Q: The target is an S1 motif domain-containing protein from Atribacterota: MLKKKAVVKYQNGDIIKGWVEEFKPERESFSLFPLIEYSEEERIEIKFFSLKAVFFVKDFIGDKDYKKVRTFNVDLKITPSQRKLIINFLDGEHLYGTSHSYGRYKIGFFVYPVDSKDNSERIFVVHKAIASVRLMKIEI

The starting nanobody, numbered sequentially, is: QLQLVESGGGLVQAGGSMRLSCAASGSISDFVMGWHRQAPGKQRELVAAINSGSPMYDDSVKGRFTISRDNTKNTVYLQMNSLKVEDTAVYYCARLTPNNFYAEYWGQGTQVTVSS

Structure prediction before any mutation:
Amino acid sequence: MLKKKAVVKYQNGDIIKGWVEEFKPERESFSLFPLIEYSEEERIEIKFFSLKAVFFVKDFIGDKDYKKVRTFNVDLKITPSQRKLIINFLDGEHLYGTSHSYGRYKIGFFVYPVDSKDNSERIFVVHKAIASVRLMKIEI
Amino acid sequence: QLQLVESGGGLVQAGGSMRLSCAASGSISDFVMGWHRQAPGKQRELVAAINSGSPMYDDSVKGRFTISRDNTKNTVYLQMNSLKVEDTAVYYCARLTPNNFYAEYWGQGTQVTVSS
């Protein structure tokens, strides 16, 4: 079973890092295989309703000094079904990305960072943690 | 077949407020709902959308418009504050596809006219 590296962020700011084999947002929960520093249990169940977001990452330790791209420009490659979004979380964080799943799941949706060098390959964001979403136009 | 009926449009002075309502003939609780507008000589554009919990806004209306829903009344609202002449348009309620925001059903529209 192919496992994906994930950083799980809770609405209260807590985090847990681990591996996810199966991630189905139409369910109430998913299984996480945590890194040992986060839990002694081999497998734990994570409830979606308590989360802010699930970051599917290249590495568990990202580059803190990396400056994320926070613009949509003419060099950004997107598909016709994708939408350019700014996610404004209730905690004040902003996420810039594209999505084609805003209405697909009741609990949240997938966002793809605009910067291909971002440590996150995709992010599942939970509606309850979101204050608003801005739909962006491309300016040339 | 779902029917959507908009109300609340009319004439308003610039800087004023207006609230639009959209009554649906069936349940909307599982669907993305949206407000679009079409100004004279322009294409119809998405203004705001709402899923089960997180509203979405076009940048041109950020901070001025608020979309909300009451699923028990099968009704969607658009609160429009600080209205500008540029907001003059026919406003349409729609039920949107979840992935690409194509309208599956449209209302007939309600005219909003903002005078200076």
């Amino acid at each position: 079973m192919l496992k994906k590296k994930a950083v799980v962020k809770y609405q209260n700011g807590d985090i847990i890092k681990g591996w996810v084999e199966e991630f189905k947002p139409e369910r109430e929960s998913f299984s996480l295989f945590p890194l040992i520093e986060y839990s002694e249990e081999e497998r734990i169940e994570i409830k979606f309703f308590s989360l802010k977001a699930v970051f599917f990452v290249k590495d568990f330790i990202g580059d803190k000094d990396y400056k994320k791209v926070r613009t949509f420009n003419v060099d950004l490659k997107i598909t016709p079904s994708q939408r350019k979004l700014i996610i404004n979380f209730l905690d004040g964080e902003h996420l810039y990305g594209t999505s084609h799943s805003y209405g697909r799941y009741k609990i949240g949706f997938f966002v793809y960072p605009v910067d291909s060098k971002d440590n996150s390959e995709r992010i599942f964001v939970v509606h309850k943690a979101i204050a608003s979403v801005r739909l962006m136009k491309i300016e040339i | 077949q779902l029917q959507l009926v908009e109300s609340g449009g009319g004439l308003v002075q610039a800087g004023g407020s207006m609230r639009l309502s959209c009554a649906a003939s069936g349940s909307i609780s599982d669907f993305v709902m949206g407000w679009h507008r079409q100004a004279p000589g322009k294409q119809r554009e998405l203004v705001a959308a709402i899923n089960s919990g997180s509203p979405m806004y076009d940048d041109s209306v950020k901070g001025r418009f608020t979309i909300s829903r009451d699923n028990t009344k099968n009704t969607v609202y658009l609160q429009m504050n600080s209205l500008k002449v540029e907001d003059t348009a026919v406003y349409y309620c729609a039920r949107l596809t979840p992935n690409n925001f194509y309208a599956e059903y449209w209302g007939q529209g309600t005219q909003v006219t903002v005078s200076s």

A: All structures and binding effects here are computational predictions, with no experimental measurements behind them.

Q: How would you characterise the binding outcome of the nanobody edits V32S, N51Y and F101D together?

A: Predicted binding is greatly impaired, so the start remains the reference. There, the binder's Val32, Asn51 and Phe101 all lie against the target's Tyr102, and Asn51 hydrogen-bonds to target His127. The variant has no reliable placement, and no single edit can be blamed.

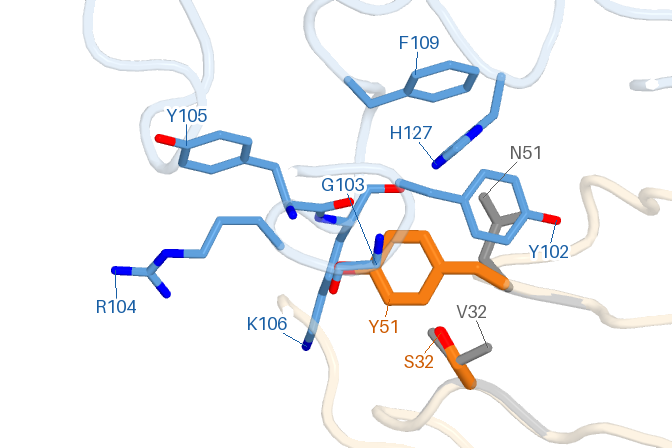
N51Y and V32S overlaid on the earlier pose near target Tyr102 and His127, with old side chains gray, new ones orange and target residues blue. Each close-up shows one of several predicted models, with close polar atoms joined by dashes; the description keeps to bonds found in a majority of the models.

Q: Does M56Y improve recognition of the target?

A: No, predicted recognition worsens sharply. Met56, in the binder's CDR2, nestles among the target's Leu85, Tyr102, Val133 and Leu135. Tyrosine yields no convincing complex, perhaps being too bulky or polar for this hydrophobic patch.

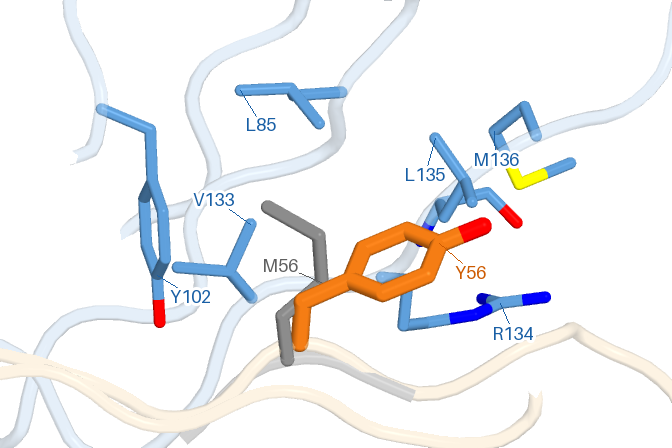
M56Y overlaid on the earlier pose near target Leu85, Tyr102 and Leu135.

Q: Is M56F predicted to strengthen or weaken binding?

A: To weaken it greatly, again leaving the docking uncertain. Phenylalanine lacks tyrosine's hydroxyl, so the rigid ring is the likelier problem.

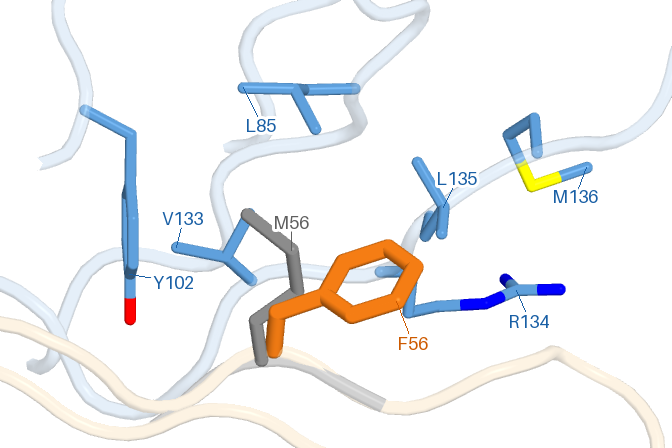
M56F overlaid on the earlier pose near target Tyr102, Val133 and Leu135.

Q: If M56L were built, would it beat the reference?

A: Most likely, yes: predicted binding improves, and it becomes the reference. Leucine loses target Leu85 but keeps Tyr102, Val133 and Leu135, while the binder's Pro55 gains contact with target Ser132. A shorter, less flexible hydrophobic side chain may seat this segment better.

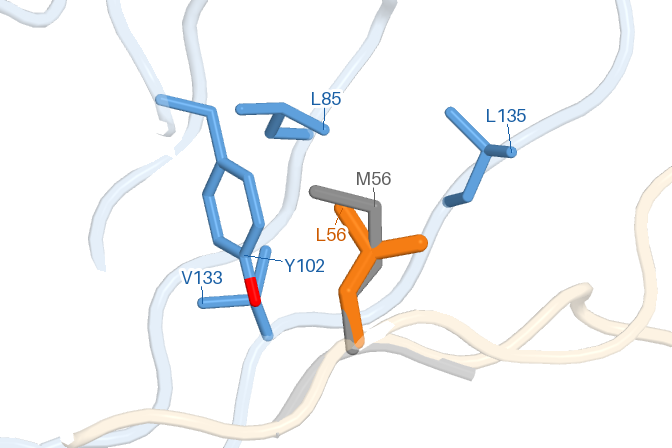
M56L beside target Leu85, Tyr102, Val133 and Leu135.

Q: What is the outcome of F101Y?

A: Severely impaired binding is predicted. Phe101, in CDR3, rests against the target's Arg83 and Tyr102. With one added hydroxyl, no dependable pose emerges, suggesting that group lacks room or a hydrogen-bond partner.

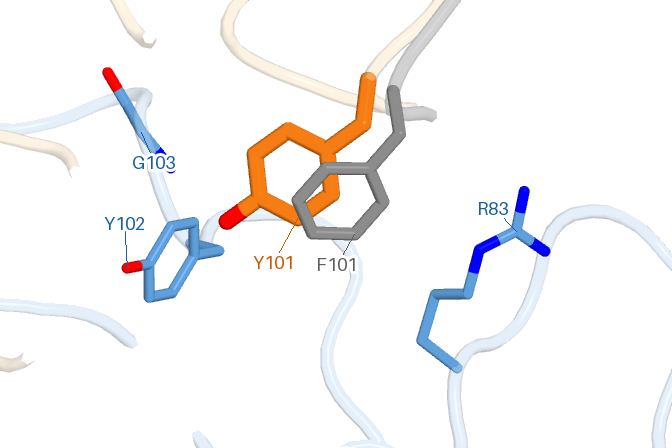
F101Y overlaid on the earlier pose near target Arg83 and Tyr102.

Q: Do N51S, S54N and N100D improve recognition?

A: No, it is predicted to be far worse. The binder's Ser51 still touches target Tyr102 but loses the hydrogen bonds to it and His127. Asn54 adds hydrogen bonds, while Asp100 trades a backbone bond to target Arg83 for contact with Ser81. The binder's Pro55 also loses its backbone bond to target Val133, so the gains may come at the cost of backbone alignment.

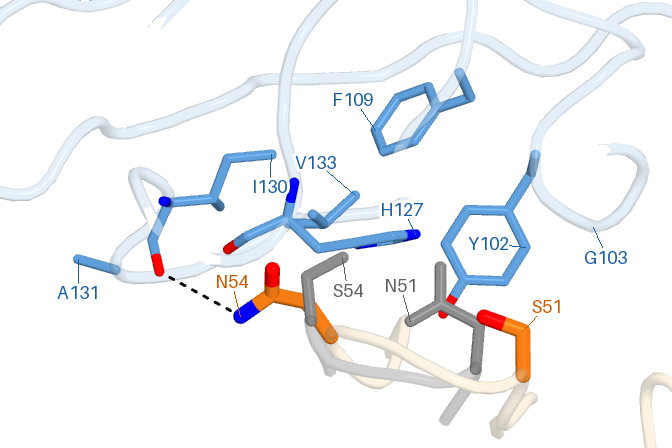
S54N and N51S beside target Tyr102, His127 and Ile130.

Q: Should L56K strengthen or weaken binding?

A: It is predicted to weaken it drastically, with no trustworthy pose. Lysine would bring a charge into the hydrophobic patch that the binder's Leu56 occupies, which is probably costly.

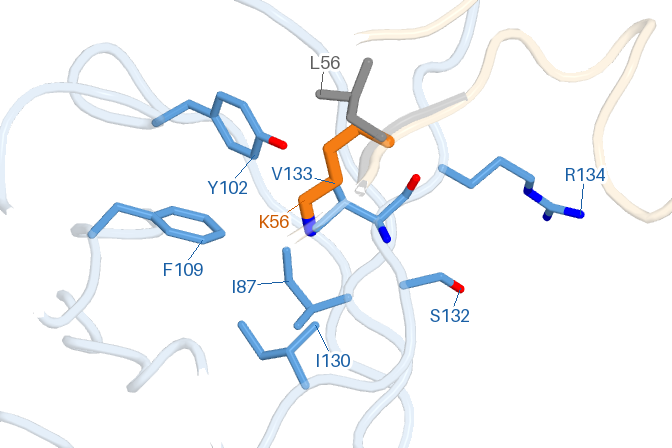
L56K overlaid on the earlier pose near target Tyr102, Phe109 and Val133.

Q: Would P55V beat the reference?

A: Probably not; it is predicted to fall far short. The binder's Pro55 touches target Ser132 and pairs backbones with Val133. Valine gives no settled complex, possibly because proline's ring holds the backbone in shape for that pairing.

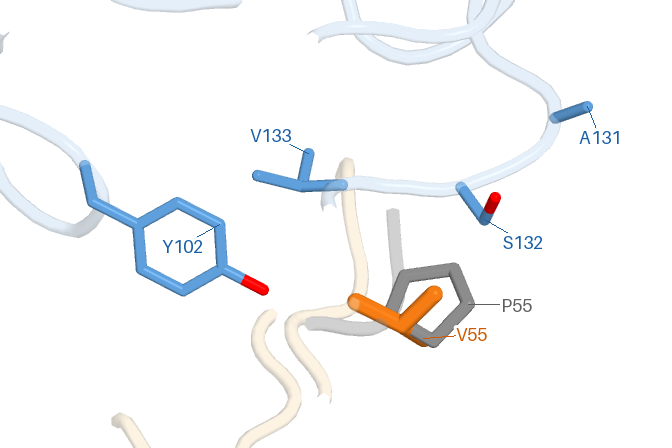
P55V overlaid on the earlier pose near target Ser132 and Val133.

Q: How does a trial combining G53L, S54W and P55V fare?

A: Predicted binding is heavily impaired, and the pose is uncertain. In the reference, Gly53 has no steady contact, while Ser54 hydrogen-bonds to target Tyr102 and His127. P55V is already damaging alone, so this says little about the other edits.

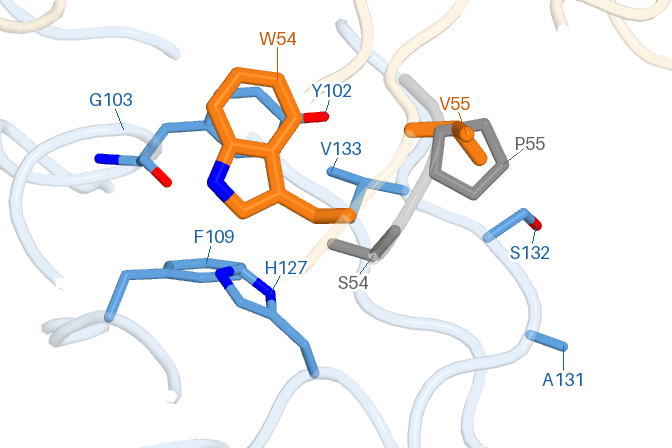
S54W and P55V overlaid on the earlier pose near target His127 and Val133.

Q: Does G53A improve recognition?

A: No, modelled recognition worsens. Neither residue touches the target steadily, so contacts do not explain it. The loop may need a backbone shape that glycine adopts more easily.

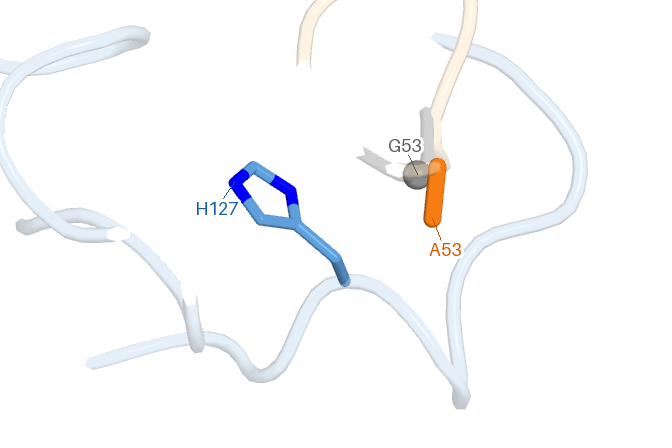
G53A near target His127.

Q: Are N51K, S52K and D58R expected to strengthen or weaken binding?

A: To weaken it greatly, with no credible docking. The binder's Asn51 normally hydrogen-bonds to target Tyr102 and His127, its Ser52 bonds to target Lys106's backbone, and its Asp58 forms a salt bridge with target Lys137. Added positive charges may repel those lysines, though the edits cannot be separated.

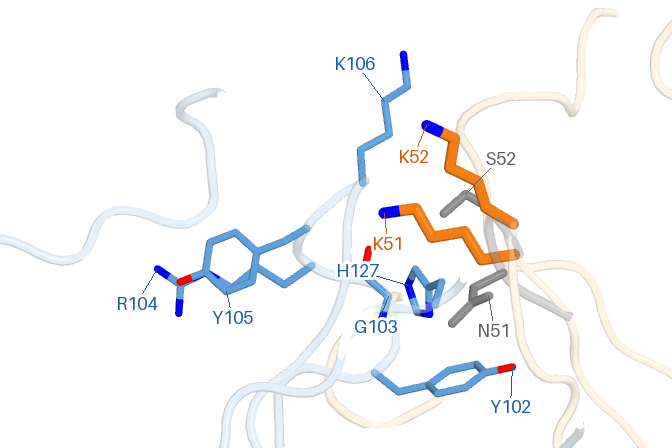
N51K and S52K overlaid on the earlier pose near target Lys106 and His127.

Q: If built, would L56I outdo the reference?

A: Probably not; predicted binding is far poorer, and its contacts are uncertain. Isoleucine matches leucine in size but branches next to the backbone, so shape seems to matter against target Tyr102, Val133 and Leu135.

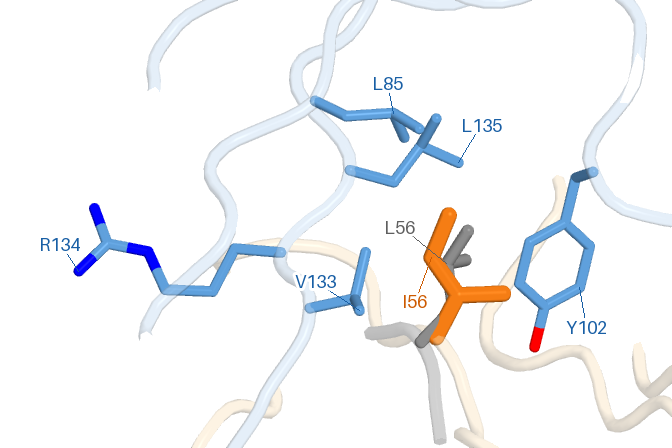
L56I near target Tyr102, Val133 and Leu135.

Q: How would you characterise L56T?

A: Greatly impaired predicted binding, without a clear pose. Threonine branches like isoleucine and is smaller and polar, so it probably cannot replace leucine's hydrophobic contacts.

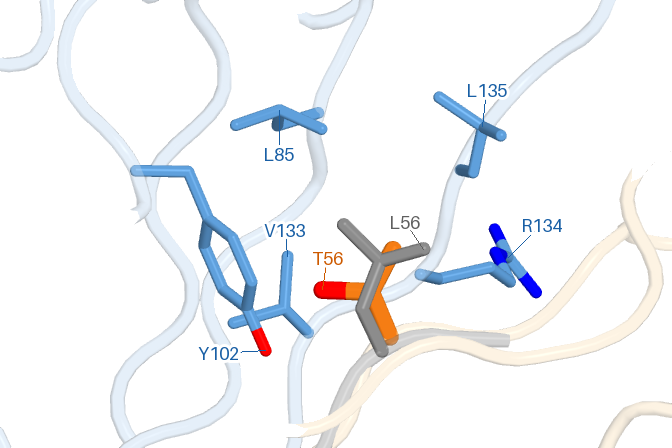
L56T overlaid on the earlier pose near target Tyr102, Val133 and Leu135.

Q: Does S54D confer better recognition?

A: No, computed recognition drops steeply. The binder's Ser54 hydrogen-bonds to target His127 and lies against Ile130. Aspartate gives no reliable arrangement, perhaps because its charge would be partly buried.

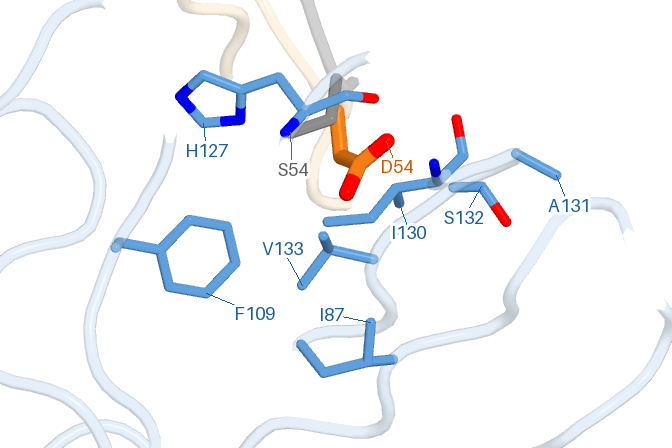
S54D overlaid on the earlier pose near target His127 and Ile130.

Q: Is S54V predicted to strengthen or weaken binding?

A: To strengthen it greatly, and it joins M56L in the reference. Valine gives up serine's hydrogen bond to target His127, keeps the backbone bond to Tyr102, and fits against His127, Ile130 and Ser132. The binder's Ser52 now hydrogen-bonds to that histidine, although Asn51 no longer presses against it. The site appears to prefer a compact nonpolar group.

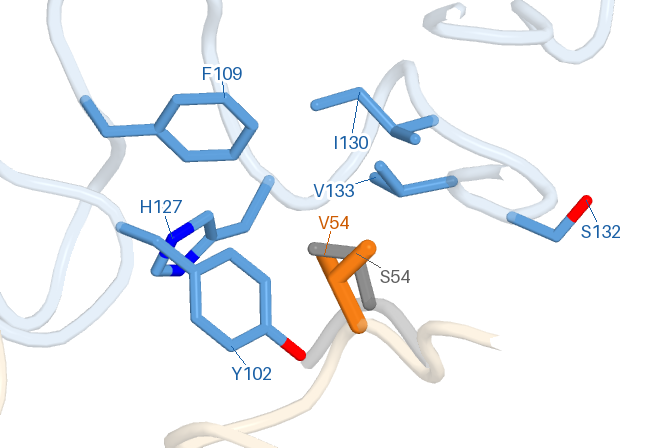
S54V beside target His127, Ile130 and Ser132.

Q: Would I50M, D58Q and F101I together beat this reference?

A: Probably not; they are predicted to fall far short. Binder position 50 only grazes target Tyr102 either way. Gln58 touches target Lys137 without the former salt bridge, and Ile101 keeps target Arg83 but loses Tyr102. That tyrosine also loses its contact with the binder's Val32 and its hydrogen bonds with Asn51. These losses may outweigh new hydrogen bonds to target His127 and Pro80.

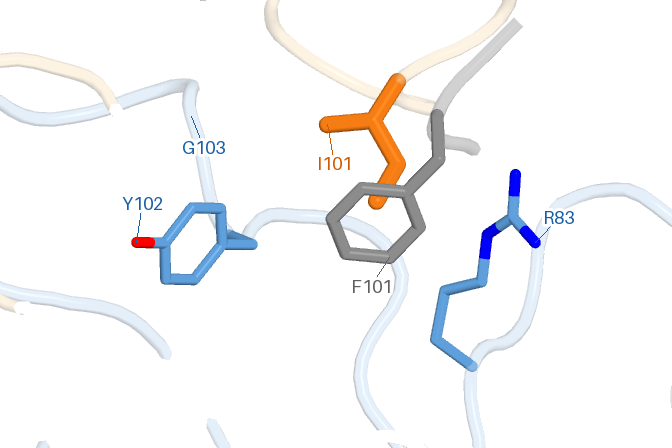
F101I near target Arg83, Tyr102 and Gly103.

Q: What is the outcome of N51F, P98L and N100S?

A: Improved binding is predicted, and all three enter the reference. Phe51 gives up asparagine's side-chain hydrogen bonds but spreads across target Tyr102, Gly103, Lys106 and His127. Leu98 pairs backbones with target Arg104 instead of Gly103, and Ser100 leaves target Ser81 to brush His100 and Ser101. The binder's Ala49 and Ile50 gain backbone bonds to target Tyr102, while its Ser52 loses the bond to target His127. The ring's broader contact may help, but no trial isolates it.

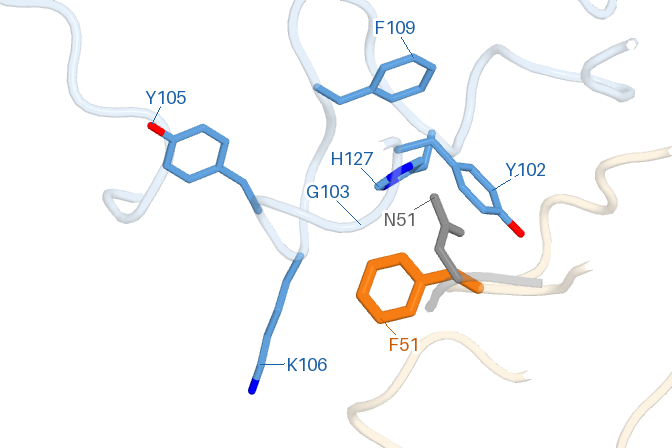
N51F beside target Tyr102, Gly103, Lys106 and His127.

Q: Which design ranks highest overall?

A: The one carrying N51F, S54V, M56L, P98L and N100S, which has a confidently modelled interface and far better predicted binding than the start: QLQLVESGGGLVQAGGSMRLSCAASGSISDFVMGWHRQAPGKQRELVAAIFSGVPLYDDSVKGRFTISRDNTKNTVYLQMNSLKVEDTAVYYCARLTLNSFYAEYWGQGTQVTVSS

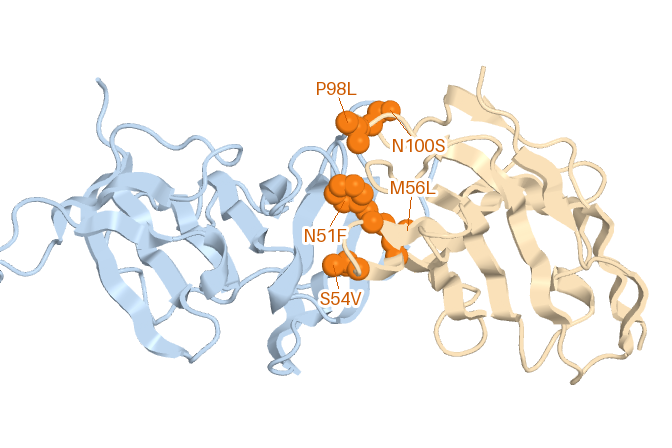
The final complex, with the target pale blue, the binder pale orange and side chains differing from the start as orange spheres.

Q: What does this target want from a binder?

A: The predictions favor a CDR2 that pairs backbones with target Val133 and Leu135 and sets well-fitted nonpolar side chains around Tyr102 and His127. On the binder, the clearest preferences are valine at 54 and leucine at 56, with Gly53, Pro55 and Phe101 retained. Phe51 is supported only alongside Leu98 and Ser100. The binder's Asp30 and Asp59 form salt bridges with target Lys106 and Arg134, though no trial tests them.

The predictions disfavor aromatic residues, lysine or branching next to the backbone at 56, aspartate at 54, and tyrosine at 101. Extra positive charge in CDR2 also looks risky. Even among hydrophobic side chains, the modelled interface is selective about shape.